The binder covers a largely hydrophobic patch of β-strands and adjoining loops, edged with charged side chains, on a DUF2283 domain-containing protein. The target sequence may be just one domain of that protein.

Target: MKITYDPEVDILRIIFSNVPIEESDEEKPGVIFDYDQSGNVVGLEITDASQRMDNPRRVEYSINEKSSFL

Starting binder, a nanobody: QVQLQESGGGLVQPGGSLRLSCAASGFTSDFAIMSWVRQAPGEGREWVSDILTIVNAKFYADSVKGRFTIARDNVKNTLYLLMDSLKSDDTAVYYCARHDFNTTSRAGSKEHWGQGTQVTVSS

Backbone model:
Amino acid sequence: MKITYDPEVDILRIIFSNVPIEESDEEKPGVIFDYDQSGNVVGLEITDASQRMDNPRRVEYSINEKSSFL
Amino acid sequence: QVQLQESGGGLVQPGGSLRLSCAASGFTSDFAIMSWVRQAPGEGREWVSDILTIVNAKFYADSVKGRFTIARDNVKNTLYLLMDSLKSDDTAVYYCARHDFNTTSRAGSKEHWGQGTQVTVSS
């Protein structure tokens, strides 16, 4: 997963996979979904990201995984 | 089993405040949009607010911007709607919804809805 923020246009982009984008649609105002040929979401674009997030330049990501035991 | 259950609705005077909760269980992914949607008597459903869970991006309808706050507690897996400066026009059944999107399989995305909680703003 890759996240990029472009401050000149205020767009935060999330790329889930490198599969070619077949179709893009603004499913909700300010959120563009990128779909592959099978309809899976392969990317997202958030417009006006600074208005929707506390800080689009600092994205926190936490994984709460089960630990394996010996 | 996937479940969404709203709580925290009630009767409140104009200018008052309420906090709605939506308890979520049975979800295995953080790839979702969670929403508050309301329906007033005799009207269609009106979108109120979204949160994109992976980055906590928050979206509000113009009618509630500055008065309502969407928030999420990841530890409790609970979505909140903090409602301030309530008006009679805010009277509605408030629904929590979750739209899961598929990033790793050929299955389509799934949409889940709660049963709703009544909010009544009456003078």

All structures and binding effects here are predicted by computation rather than measured. Numbering is sequential along each chain, not by an antibody scheme.

Initially, the binder's CDR2 loop sets Leu52, Ile54 and Val55 against hydrophobic target residues, while its Asp50 forms a salt bridge with target Lys28. In CDR3, Phe101 lies against target Phe16, Phe33, Val41 and Leu44. Each step mutates the working design, meaning the best binder so far.

Step 1. What do Lys58→Phe and Phe59→Gln in CDR2 do, together with Thr103→Leu in CDR3?

Result: They are expected to hurt and are dropped. Phe59 had rested on target Gly30, Val31 and Arg52, a patch that polar glutamine may suit less well. The variant cannot be placed reliably, so its contacts are unknown.

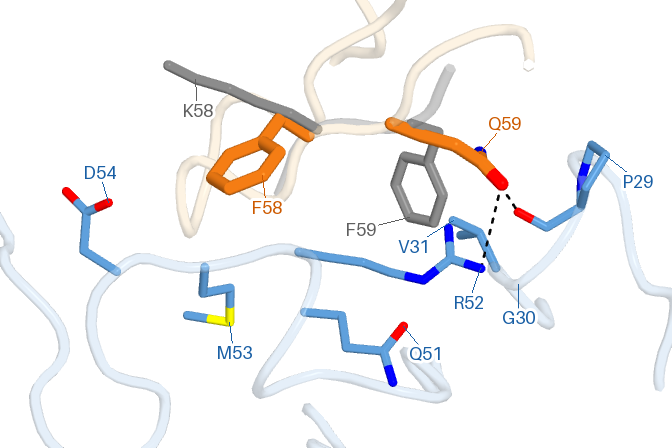
Phe59→Gln and Lys58→Phe near target Val31 and Arg52, with old side chains gray, new ones orange and target residues blue. Each close-up shows one of several predicted models, with close polar atoms joined by dashes; some don't hold up in repeat predictions, and the text doesn't count them.

Step 2. How about Ser35→Phe, Lys58→Arg and Ala107→Leu, one in each CDR?

Result: Predicted affinity is about unchanged, and the starting design stays. Arg58 keeps the backbone hydrogen bond to target Arg52 and adds a salt bridge to target Asp54. However, the binder shifts, and neither new hydrophobic side chain finds much to touch.

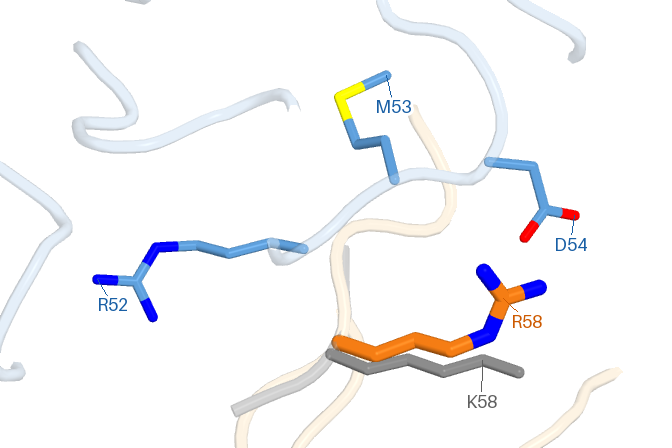
Lys58→Arg beside target Arg52, Met53 and Asp54.

Step 3. What follows from Leu52→Arg and Ile54→Trp in CDR2?

Result: The pair is expected to reduce affinity sharply and is discarded. Leu52 had met target Leu44 and Ile46, while Ile54 met target Met1 and Phe16. No dependable placement emerges, perhaps because charge and extra bulk fit this greasy surface poorly.

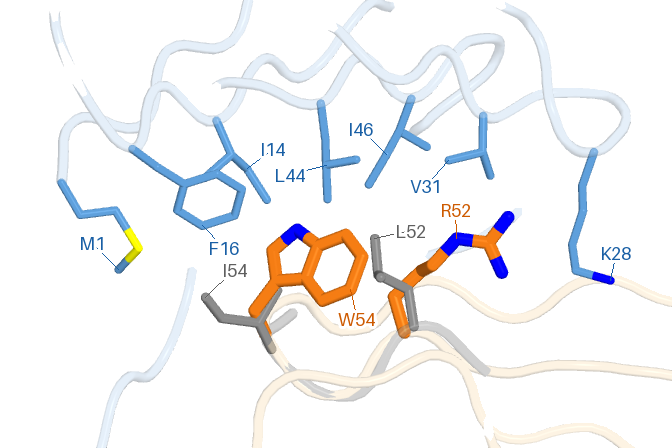
Leu52→Arg and Ile54→Trp laid onto the earlier pose, near target Phe16, Leu44 and Ile46.

Step 4. What comes of Ile33→Met in CDR1 and Asn56→Asp in CDR2?

Result: They are expected to make little difference and are not kept. Binder position 33 trades target Lys28 and Phe33 for target Val31, plausibly an even exchange. Position 56 only grazes the target either way.

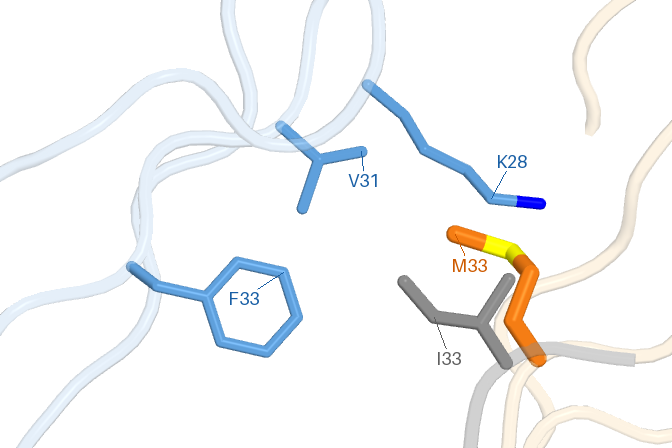
Ile33→Met among target Lys28, Val31 and Phe33.

Step 5. How do Thr53→Leu in CDR2 and Asn102→Ser in CDR3 fare?

Result: They are expected to help, and both enter the working design. Thr53 had no stable partner, whereas Leu53 meets Leu70 at the tip of the target's C-terminal tail, as binder Ala24 and Phe27 now do. This hydrophobic cluster may outweigh losing Asn102's hydrogen bonds to target Asn40 and Val41, though neither mutation is tested alone.

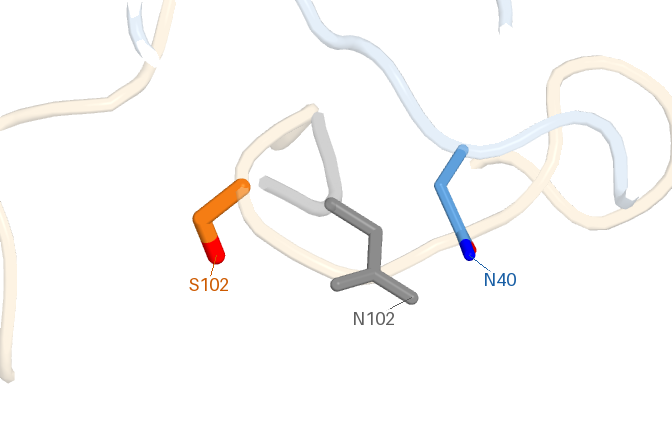
Asn102→Ser beside target Asn40.

Step 6. What happens with Lys58→Thr in CDR2 plus Gly108→Phe and Lys110→Tyr in CDR3?

Result: The trio is expected to enhance affinity and is carried forward. Two previously idle positions engage: Phe108 lies against target Glu27, Lys28 and Phe33, and Tyr110 hydrogen-bonds to target Lys28. Thr58 keeps the bond to the backbone of target Arg52 and adds a second. Any of these could contribute.

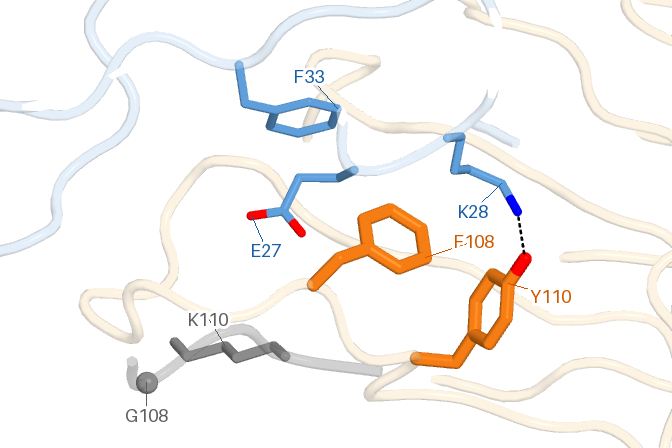
Gly108→Phe and Lys110→Tyr near target Glu27, Lys28 and Phe33, with the old binder laid onto the new pose.

Step 7. And Arg98→Ile with Phe101→Met, both in CDR3?

Result: This combination is expected to hurt, so it is left out. Isoleucine cannot make Arg98's hydrogen bond to the backbone of target Leu70, which also loses binder Ala24, Phe27 and Met34. Met101 keeps target Phe33 and Leu44 but misses Phe16.

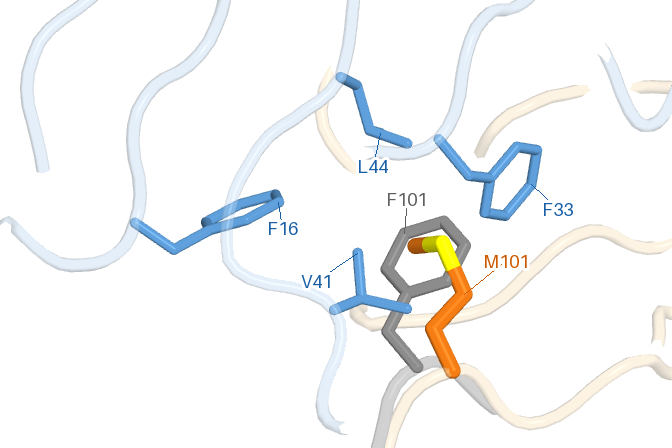
Phe101→Met facing target Phe16, Phe33, Val41 and Leu44.

Step 8. What if Ile54→Trp is paired with Phe101→Ile?

Result: A large loss of affinity is predicted, and neither is retained. Trp54 exchanges target Phe16 for Leu44, and binder Leu52 loses that same leucine, suggesting crowding. Ile101 keeps the ring's three partners, though it may fill the space less well.

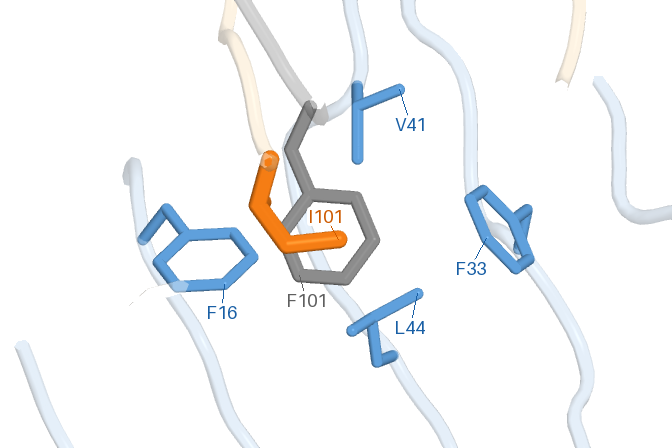
Phe101→Ile amid target Phe16, Phe33, Val41 and Leu44.

Step 9. Where do Asn56→Gly in CDR2 and Ala107→Pro and Glu111→Asp in CDR3 lead?

Result: Together they are expected to help, and they join the working design. These positions scarcely touch the target before or after, so their contacts do not explain it. Glycine and proline might favor useful loop shapes. Elsewhere, binder Phe31 regains target Phe16 and binder Trp47 reaches target Pro29, while other contacts lapse.

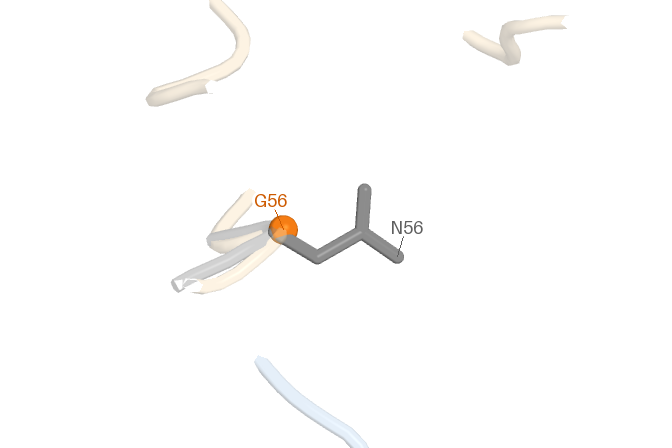
Asn56→Gly, with no target residue close enough to draw.

Step 10. What is the effect of Asp50→Glu in CDR2 and Phe108→Arg in CDR3?

Result: They are expected to hurt badly and are rejected. Glu50 preserves the salt bridge to target Lys28, but Arg108 loses the ring's contacts with target Lys28 and Phe33. A positive charge probably sits poorly beside that lysine, although the longer acid may also cost something.

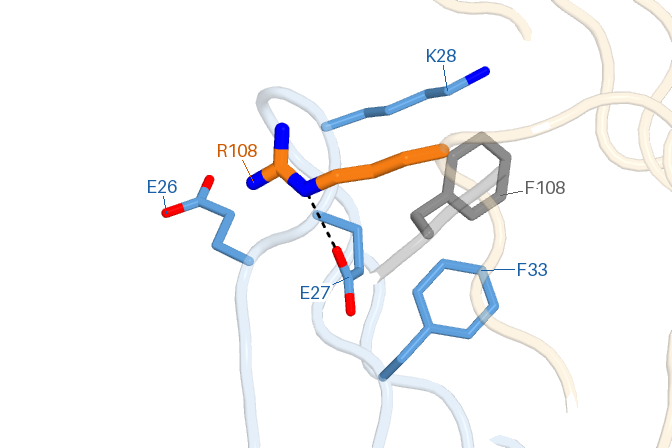
Phe108→Arg near target Glu27, Lys28 and Phe33.

Step 11. How does the binder take Ser29→Pro and Phe31→Leu in CDR1, with Phe101→Gln?

Result: Predicted affinity falls steeply, and the working design stands. Leu31 still meets target Phe16, but polar Gln101 leaves the hydrophobic patch that Phe101 covered. The backbone bond from binder Phe27 to target Phe69 also goes, possibly because proline reshapes CDR1.

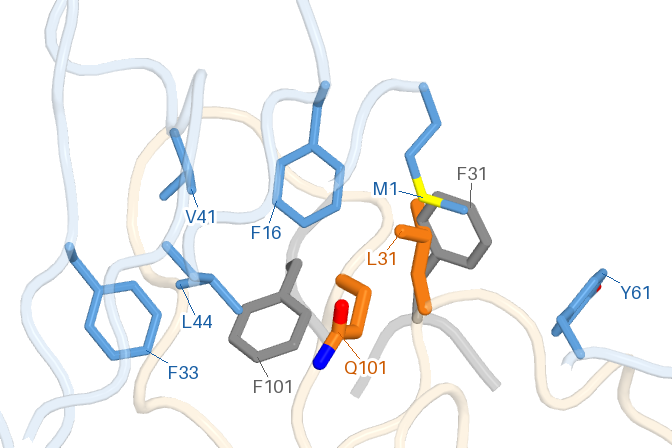
Phe101→Gln and Phe31→Leu near target Phe16, Phe33 and Leu44.

Step 12. What about Phe31→Tyr and Met34→Trp in CDR1?

Result: These are expected to reduce affinity greatly and are set aside. Tyr31 keeps target Phe16 and adds Met1, but Trp34 loses methionine's contact with target Leu70. Other tail contacts vanish too, suggesting that tryptophan is too bulky here.

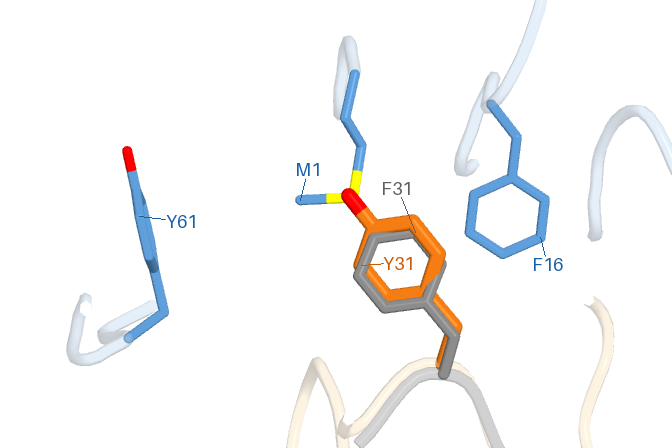
Phe31→Tyr beside target Met1, Phe16 and Tyr61.

Step 13. What do Phe31→Ser and Ala32→Gly in CDR1 bring, with Thr104→Ala in CDR3?

Result: The set is expected to hurt and is not adopted. Ser31 only brushes target Phe16, and Ala104 lacks the hydroxyl to hydrogen-bond with target Asn40 as Thr104 did. The smaller side chains probably leave the interface less filled.

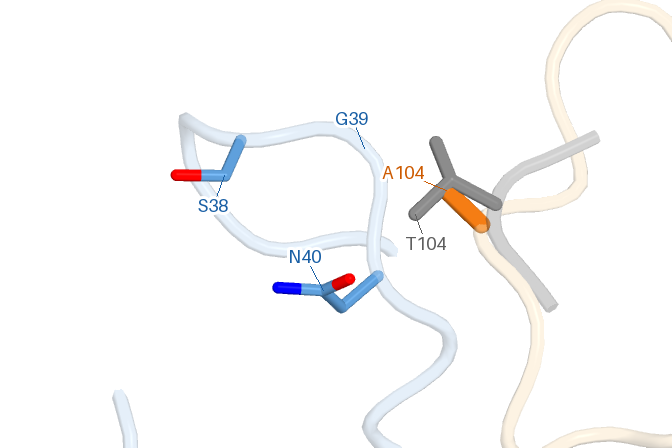
Thr104→Ala beside target Ser38, Gly39 and Asn40.

Step 14. How do Asp30→His in CDR1 and Phe108→Gln in CDR3 compare with the working design?

Result: They are expected to reduce affinity, so both are dropped. His30 still rests on target Phe69, though some other tail contacts disappear. Gln108 loses target Lys28 and Phe33 and hardly reaches Glu27, again suggesting that the ring matters.

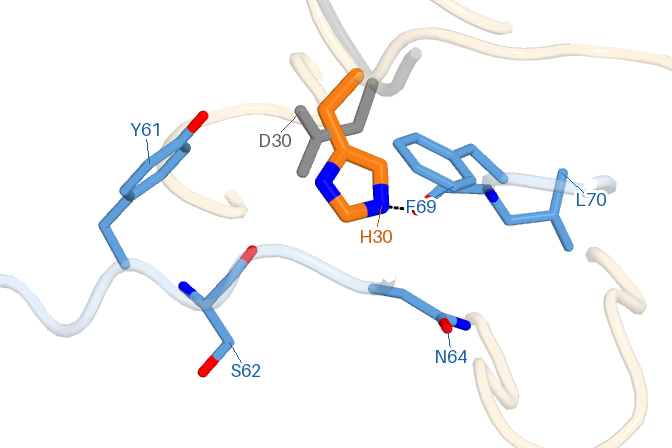
Asp30→His near target Tyr61, Phe69 and Leu70.

Step 15. What changes with Phe27→Gly in CDR1 and Thr58→Tyr in CDR2?

Result: The pair is expected to hurt severely and is discarded. Gly27 gives up both the packing against target Leu70 and the backbone bond to target Phe69. Tyr58 retains the backbone pairing with target Arg52 but loses threonine's extra hydrogen bond.

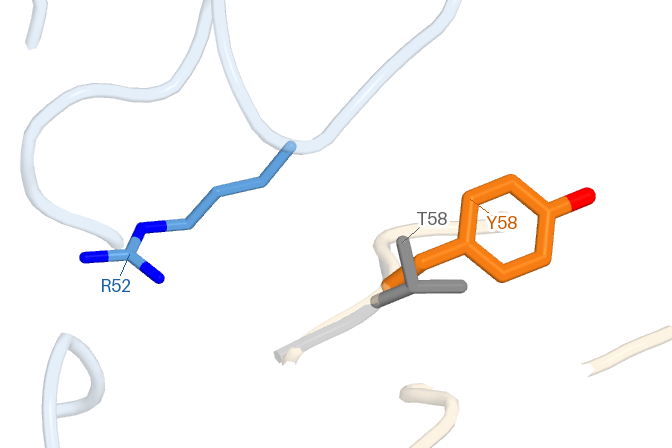
Thr58→Tyr beside target Arg52.

Step 16. What happens with Ile33→Asn, Phe59→Pro and Tyr110→Met, one in each CDR?

Result: Much weaker binding is predicted, and none is kept. Binder Ile33 and Tyr110 had both engaged target Lys28, while Phe59 covered target Val31 and Ile46. Proline might distort the binder's strand, but without a reliable model of the complex this is conjecture.

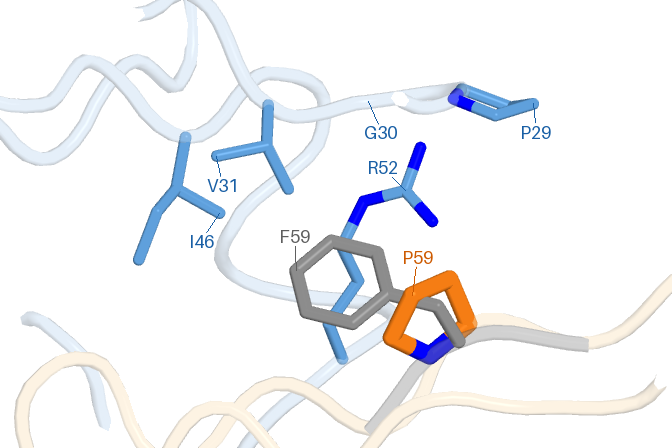
Phe59→Pro laid onto the earlier pose, near target Val31, Ile46 and Arg52.

The best design overall carries the mutations of steps 5, 6 and 9, and is predicted to bind far better than the start, with a confidently modelled interface.

Final binder: QVQLQESGGGLVQPGGSLRLSCAASGFTSDFAIMSWVRQAPGEGREWVSDILLIVGATFYADSVKGRFTIARDNVKNTLYLLMDSLKSDDTAVYYCARHDFSTTSRPFSYDHWGQGTQVTVSS

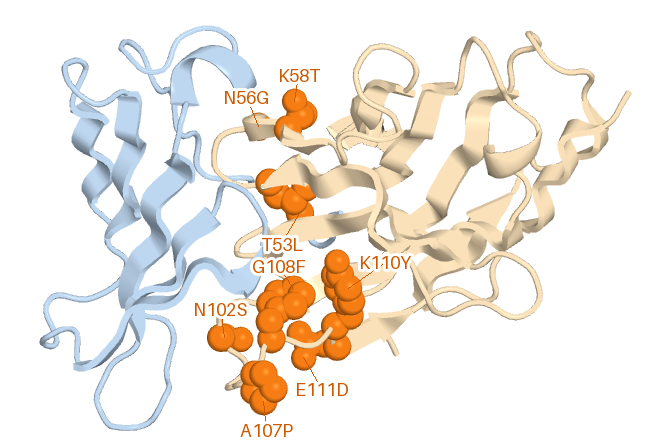
The final complex, with the target pale blue, the binder pale orange and side chains that differ from the start as orange spheres.

What does this target want from a binder?

The predictions favor a hydrophobic center, with aliphatic Leu52, Ile54 and Val55 and aromatic Phe31, Phe59 and Phe101 on the binder covering the target's strands and its Phe16. Around target Lys28, they favor an acid at binder position 50, a ring at 108 and a hydrogen-bonding tyrosine at 110. Target Leu70 is best held by binder Phe27, Met34 and Leu53, with binder Arg98 bonding to its backbone. At the edges, binder Thr58 and Thr104 offer small hydroxyl-bearing side chains to target Arg52 and Asn40.

Because the mutations come in groups, these preferences are inferences. They argue against putting charge or polarity into the hydrophobic center, placing tryptophan at binder positions 34 or 54, and removing the rings at binder positions 27, 59, 101 or 108.